Q: What is the target, and where does the binder sit?

A: It is a PilZ domain-containing protein from Nitrospirota. A helical minibinder of 71 residues lies across its strands and neighbouring loops. All structures and effects described here come from computation, not from experiment.

Q: The target sequence is: MAPHPYSRTYHRFPLFYPVIFGGAPFVGEGILANLSLMGCSVMSDREVLCGSDVRVSVLLPNQKPVLSIELGTIKWVQGHEFGVEFLRLPLEARQRLNSMLRIELIHLLKTRSNRNESPELLNRGR

The starting binder is: QSLPERMVSMFEKMNDEGFENMLDYMAKGGSSIRRLVRKLLKDEKSRQRLLKKFPKLRDKIKKIREVVMSQ

Here is the predicted structure of the unmutated complex.
């Protein structure tokens, strides 16, 4: 099956932000290791249980609001890292997540375009 | 890939804004993250092996150590 154009927005982007996560019975801290529209992975010293429900808050720089995942499921645990599948985000958070990943995709495409460009294209013609 | 190598690779991939944000978080809070990073950088032999493998991270590793060892 050929990739869909929007399947690239489900690509796991290596994004590294502090994360606070919670579930019964405790709250933990970690570092986001990657992010997509459908999930993320988190590195942490806190033990978690595969199959558990979890809330995840991604702390963004420059006093931006927390990116909130109100409900997710821990799908795998491997050493100090676990994967979360997103089940519910507020509409505002889903819109912000989409915008964040679109920026990352544009940056990725610029990097590939710059690798193939000649100096004349950088002058914007005219 | 070992945990120390994964952590160093993560810092290598951070842009300048992300790295400064993580340093600030570790300096002002994030005690669990500080403990994790401190544990991973405590062993000098392991640290030197990582710097050989990722020499461009020497300055970043120095800054990280300053933050995690000050707490």
């Amino acid at each position: 099956m050929a990739p869909h154009p929007y399947s690239r927005t489900y690509h796991r982007f290596p994004l590294f932000y502090p994360v606070i996560f919670g579930g019964a019975p405790f709250v933990g801290e970690g570092i986001l290791a990657n992010l997509s529209l459908m999930g993320c992975s988190v590195m942490s010293d806190r033990e978690v249980l595969c199959g558990s429900d979890v809330r995840v808050s991604v702390l963004l720089p420059n006093q931006k609001p927390v990116l909130s995942i109100e409900l997710g499921t821990i799908k795998w645990v491997q050493g100090h890292e676990f994967g979360v599948e997103f089940l519910r985000l507020p509409l505002e958070a889903r819109q912000r997540l989409n915008s964040m990943l679109r920026i990352e995709l544009i940056h990725l495409l610029k990097t590939r375009s710059n690798r193939n460009e000649s100096p004349e294209l950088l002058n914007r013609g005219r | 890939q070992s945990l120390p190598e994964r952590m160093v690779s993560m810092f290598e991939k951070m842009n300048d804004e992300g790295f400064e944000n993580m340093l600030d978080y570790m300096a002002k809070g994030g005690s669990s993250i500080r403990r994790l990073v401190r544990k991973l950088l405590k062993d000098e032999k392991s640290r030197q092996r990582l710097l050989k493998k990722f020499p461009k991270l020497r300055d970043k590793i120095k800054k990280i150590r300053e933050v995690v060892m000050s707490q």

Briefly, what does L to A at position 36 do to predicted binding?

A: It improves it, and this mutant becomes the parent, the design that further substitutions build on. In binder helix 3, L36 rests against target D45, whereas alanine makes no steady contact. Removing a greasy group from beside a carboxylate may help. Binder N21 also gains a hydrogen bond to the target L59 backbone, and binder S31 gains one to target E29.

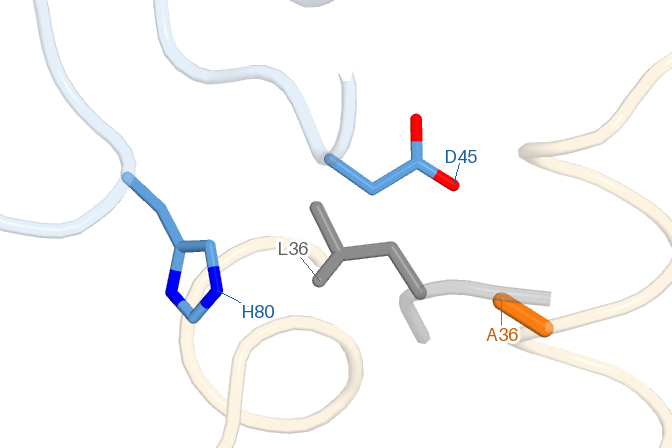
L to A at position 36 near target D45 and H80, with the old side chain gray, the new one orange and target residues blue. In every panel, a dashed line is a polar contact in that particular model; a bond that most other predictions lack is treated as absent in the text.

Q: If the binder carries R to L at position 6 and S to T at position 32, is binding expected to get stronger?

A: No, it is expected to weaken greatly. In the parent, R6 in helix 1 lies against target M43, and S32 in helix 3 hydrogen-bonds to target E29. The mutant cannot be placed reliably, so neither the lost charge nor the added branch can be singled out.

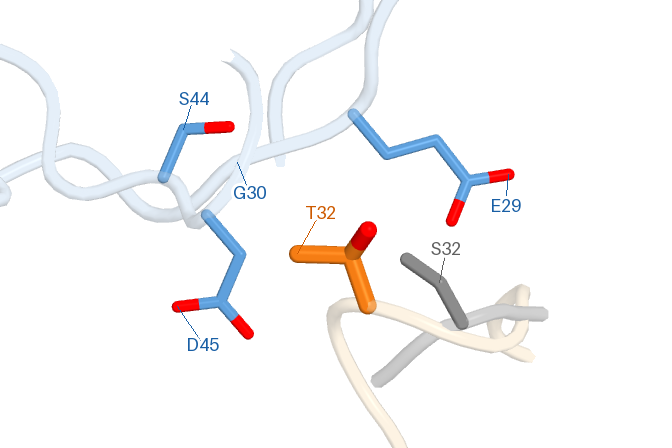
S to T at position 32, with target E29, G30, S44 and D45.

Q: Choose one label for Y to N at position 25 with S to L at position 31: beneficial, detrimental or neutral.

A: Strongly detrimental, by prediction. Binder Y25 in helix 2 covers target P18 and L59, and both it and the binder's loop residue S31 hydrogen-bond to target E29. No dependable complex emerges. Asparagine may be too small to replace the ring, and leucine has no hydroxyl to offer.

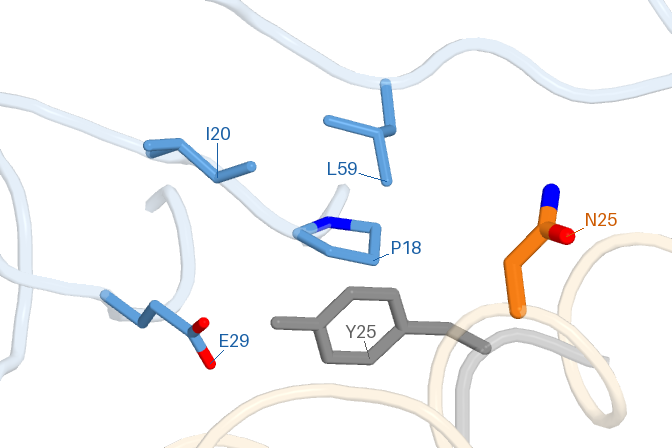
Y to N at position 25, with target P18, I20, E29 and L59.

Q: I need a binder at least as good as the parent. Does M to F at position 22 with E to P at position 44 clear that bar?

A: No, it is predicted to fall far short. Binder M22 in helix 2 nestles against target P18 and I31, while binder E44 in helix 4 has no lasting contact. The mutant's placement is uncertain. A rigid ring might fit poorly, or proline might disturb its helix.

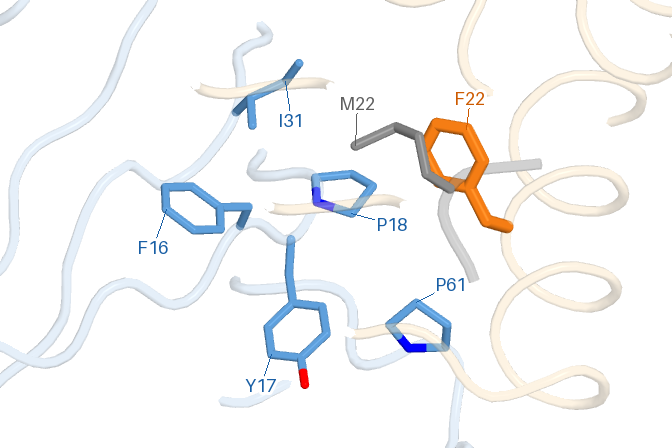
M to F at position 22, with target F16, Y17, P18 and I31.

Q: Briefly, how do N to G at position 21 and F to Y at position 54 affect binding?

A: They improve predicted binding, and both carry forward. Glycine in helix 2 gives up the hydrogen bond to target L59 and only grazes target P61, while binder E17 gains a salt bridge with target K64. Loop position 54 makes no steady contact either way. The smaller residue may let helix 2 settle differently, but the credit cannot be divided.

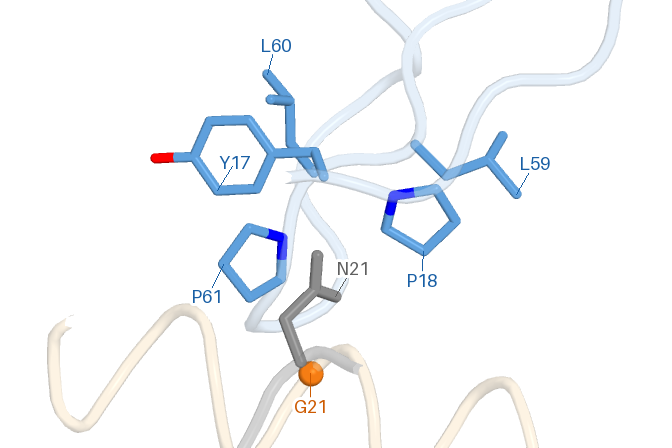
N to G at position 21, with target P18, L59 and P61.

Q: With R to P at position 6, would binding get stronger?

A: No, modelled binding weakens sharply. Proline still touches target M43 but loses the salt bridge that R6 makes with target E81 in this parent. Binder L3 also leaves target D45 and H80. Lacking a backbone NH, proline may distort the start of helix 1.

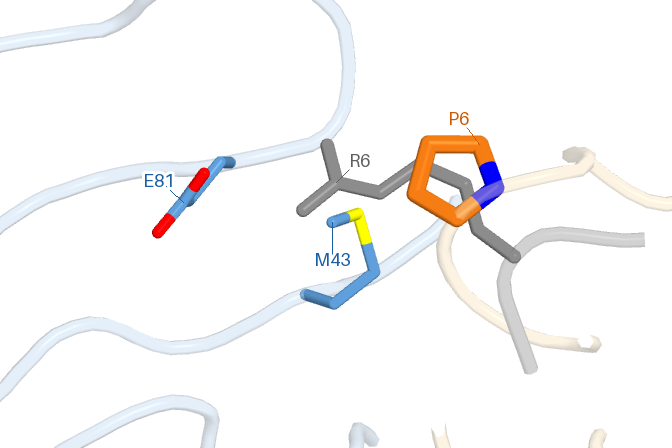
R to P at position 6, with target M43 and E81.

Q: Is E to G at position 17 with S to A at position 31 beneficial, detrimental or neutral?

A: Highly detrimental in the prediction. The substitutions remove the helix 2 side chain that reaches target P61, N62 and K64, and a hydroxyl that bonds to target E29. Glycine may also loosen the helix. Without a trustworthy pose, the cause stays open.

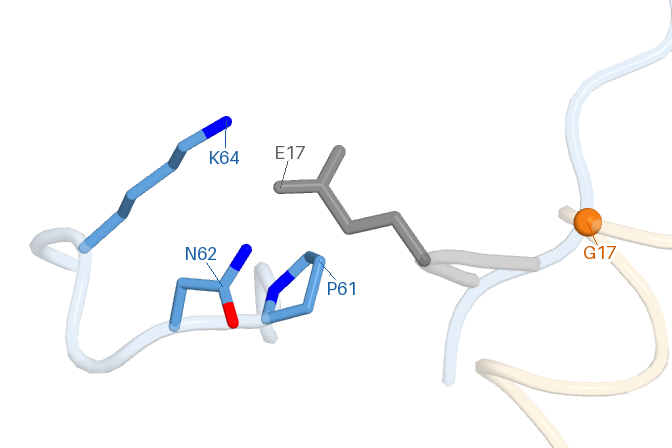
E to G at position 17, laid onto the parent's pose, with target P61, N62 and K64.

Q: Does M to Y at position 7 with S to H at position 32 at least match the parent?

A: Yes, it surpasses it in predicted binding and becomes the new parent. In helix 1, tyrosine spans target I31 and M43, where the previous parent's methionine reaches only I31. Histidine keeps the backbone hydrogen bond to target E29 and trades serine's other bond to E29 for bonding and packing with target D45. Either substitution, or both, could supply the gain.

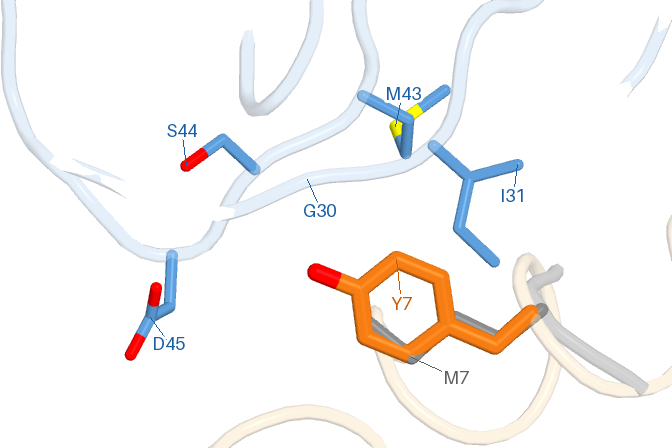
M to Y at position 7, with target I31, M43, S44 and D45.

Q: In brief, what do Y to W at position 7 and M to W at position 22 do?

A: They badly impair predicted binding. Binder W7 adds contact with target S44, and binder W22 adds target Y17 and a hydrogen bond to the target F16 backbone. However, binder I33 loses target I31. The bulky rings may crowd the interface despite touching more of it.

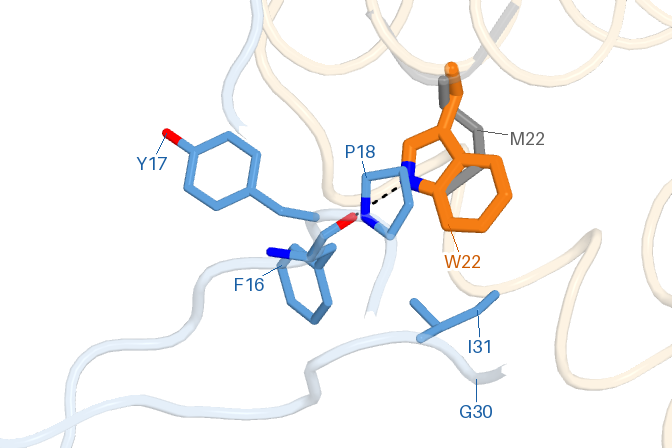
M to W at position 22, with target F16, Y17, P18 and I31.

Q: If the binder carries R to F at position 6, does it bind more strongly?

A: No, it is computed to bind far more weakly. Phenylalanine keeps target M43 and adds S44 and H80, but binder L3 and Y7 both lose M43, and binder M10 loses target A33. The ring seems to gain its contacts at its neighbours' expense.

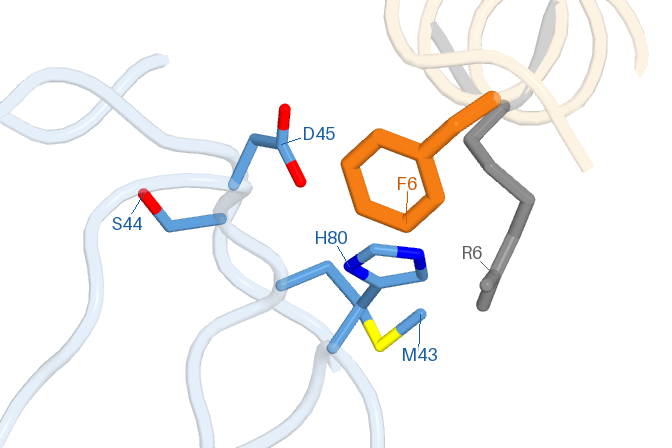
R to F at position 6, with the parent laid onto the new pose beside target M43, S44 and H80.

Q: Which label fits M to R at position 10 with H to F at position 32: beneficial, detrimental or neutral?

A: Detrimental, by a wide predicted margin. Binder M10 in helix 1 contacts target F16, I31, A33 and M43, and arginine retains only F16 and M43. Phenylalanine loses histidine's hydrogen bond to target D45. A charge on a hydrophobic patch and a nonpolar ring between acids are both plausible costs.

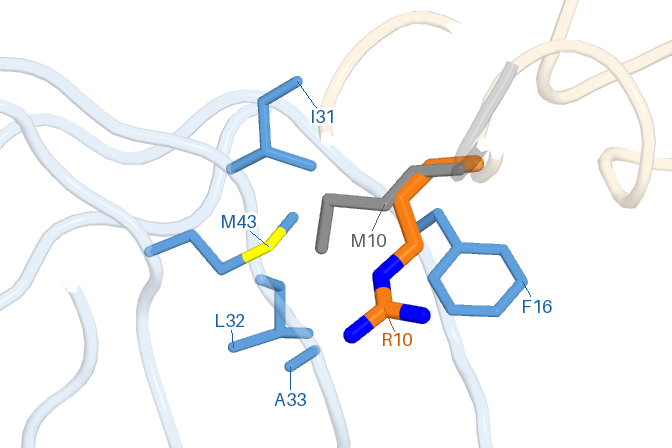
M to R at position 10, with target F16, I31, A33 and M43.

Q: Is a mutant with only M to R at position 22 at least as good as the parent?

A: No, its predicted binding falls well short. Methionine's packing against target P18 and I31 gives way to no credible pose. As with the aromatic replacements, a larger side chain may not fit here, and arginine also brings a charge to bury.

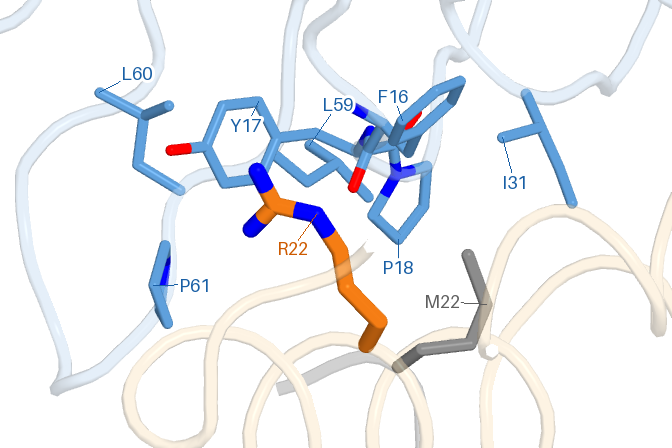
M to R at position 22, laid onto the parent's pose, with target F16, P18 and I31.

Q: Briefly, E to K at position 17 and binding?

A: Essentially no predicted effect, so the parent stays. Lysine merely brushes target P61, losing the hydrogen bond to target N62 and the salt bridge with K64. Those links appear dispensable, perhaps because water competes for them.

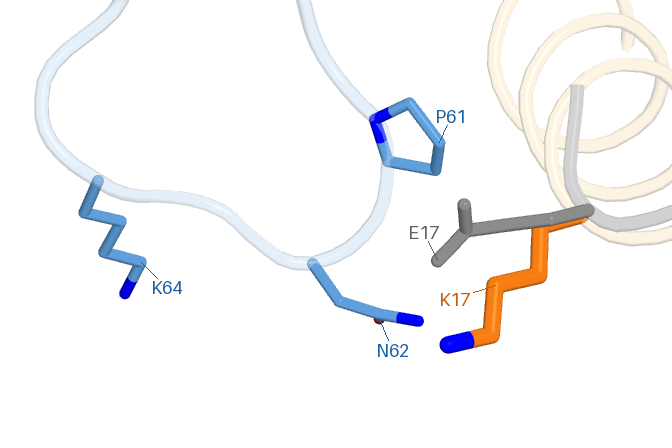
E to K at position 17, with target P61, N62 and K64.

Q: Would I to T at position 33 strengthen binding?

A: No, predicted binding drops steeply. Binder I33 in helix 3 lies along target E29, G30 and I31. Threonine keeps the backbone hydrogen bond to E29 and adds another bond to it, but the packing disappears, as does binder S31's bond to E29. The new polar link apparently cannot replace hydrophobic cover on this strand.

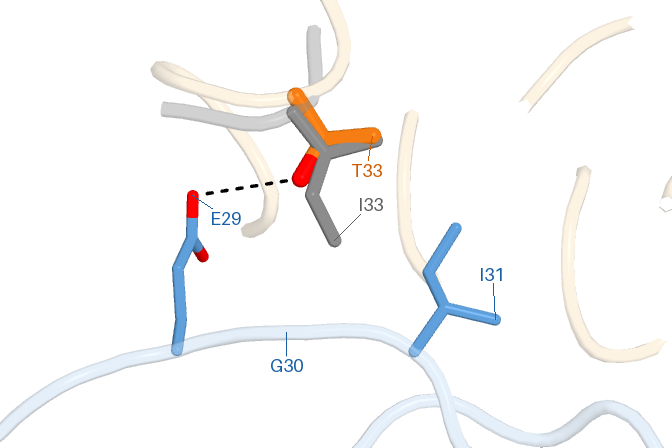
I to T at position 33, with target E29, G30 and I31.

Q: Beneficial, detrimental or neutral: R to T at position 6 with E to L at position 17?

A: Severely detrimental, as modelled. The parent's R6 meets target M43 and its E17 meets the target loop around N62, but the mutant has no reliable placement. Since position 17 tolerates lysine, suspicion leans toward threonine, a poor helix former, though this pair does not isolate it.

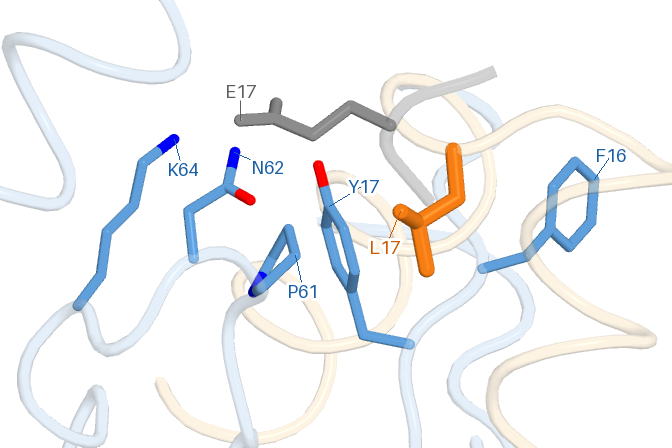
E to L at position 17, laid onto the parent's pose, with target P61, N62 and K64.

Q: Does M to A at position 10 with M to P at position 22 clear the bar set by the parent?

A: No, it is predicted to miss by a long way. Together these methionines cover target F16, P18, I31, A33 and M43, and no convincing complex forms without them. Alanine probably leaves a gap, and proline may kink helix 2.

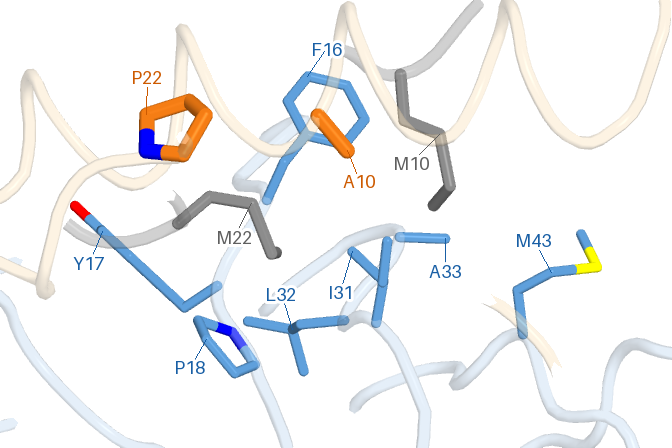
M to A at position 10 and M to P at position 22, laid onto the parent's pose, with target F16, P18, I31 and M43.

Q: In short, what do H to S at position 32 and E to P at position 44 do?

A: Predicted binding hardly changes, and the parent is kept. Serine bonds to target E29 in place of D45, binder I33 loses its backbone bond to E29, and position 44 still has no steady contact. Proline's tolerance here suggests that phenylalanine at position 22 is the likelier problem in the earlier pair.

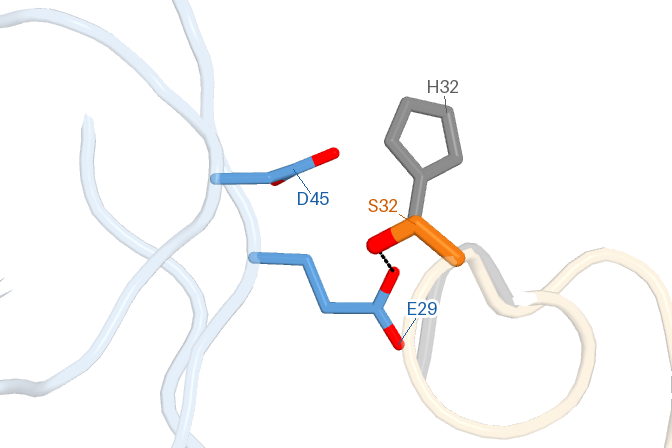
H to S at position 32, with target E29 and D45.

Q: If the binder carries E to D at position 17, does binding get stronger?

A: No, it is expected to stay about the same, so the parent stands. The shorter acid touches target P61 but no longer reaches N62 or K64, again suggesting that those polar links add little. Elsewhere, binder F11 picks up target I31, and binder Y25 picks up target I20.

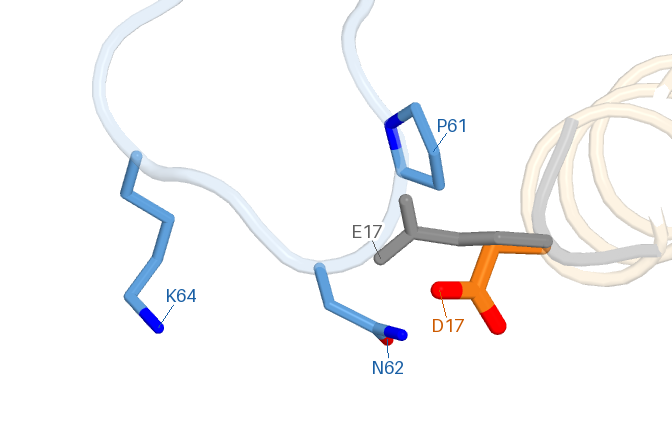
E to D at position 17, with target P61, N62 and K64.

Q: Choose a label for R to A at position 6 with I to H at position 33: beneficial, detrimental or neutral.

A: Markedly detrimental, by prediction. Both new residues keep their predecessors' target partners, yet the binder shifts: its L3 loses target M43 and S44, and its Y7 loses target I31, while some new contacts form. Either the shortened side chain or the more polar ring could unseat helix 1.

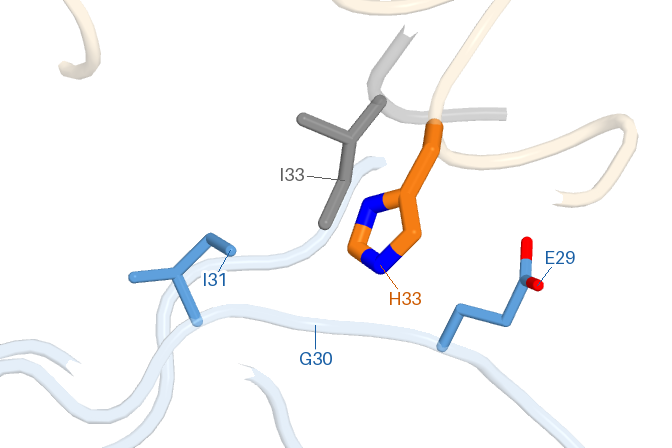
I to H at position 33, with target E29, G30 and I31.

Q: Which design is best overall?

A: The current parent, which carries M to Y at position 7, N to G at position 21, S to H at position 32, L to A at position 36 and F to Y at position 54. Its predicted binding is far better than the starting binder's, and its interface is modelled with confidence.

Its sequence is: QSLPERYVSMFEKMNDEGFEGMLDYMAKGGSHIRRAVRKLLKDEKSRQRLLKKYPKLRDKIKKIREVVMSQ

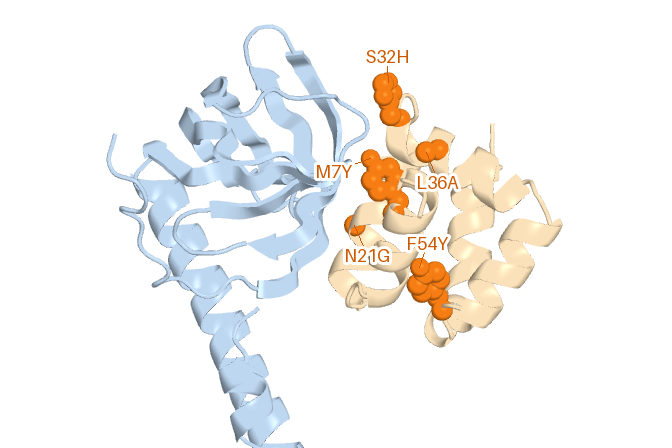
The final complex, with the target pale blue, the binder pale orange and side chains that differ from the start as orange spheres.

Q: What does this target want from a binder?

A: The predictions favor close-fitting hydrophobic cover over target F16, P18, I31 and M43. On the binder, that means flexible methionines at 10 and 22, isoleucine at 33 and tyrosines at 7 and 25, with L3 and R6 alongside target M43. Near target E29 and D45, they favor hydrogen-bonding side chains, serine at 31 and histidine or serine at 32, plus a small residue at 36. Several of these preferences rest on paired substitutions. Binder position 17 accepts either charge.

They disfavor bulk or charge at 22, polar replacements at 33, and probably charge at 10. Every mutant that replaces binder R6 also fares much worse, and extra contacts appear unhelpful when they displace a neighbour's packing.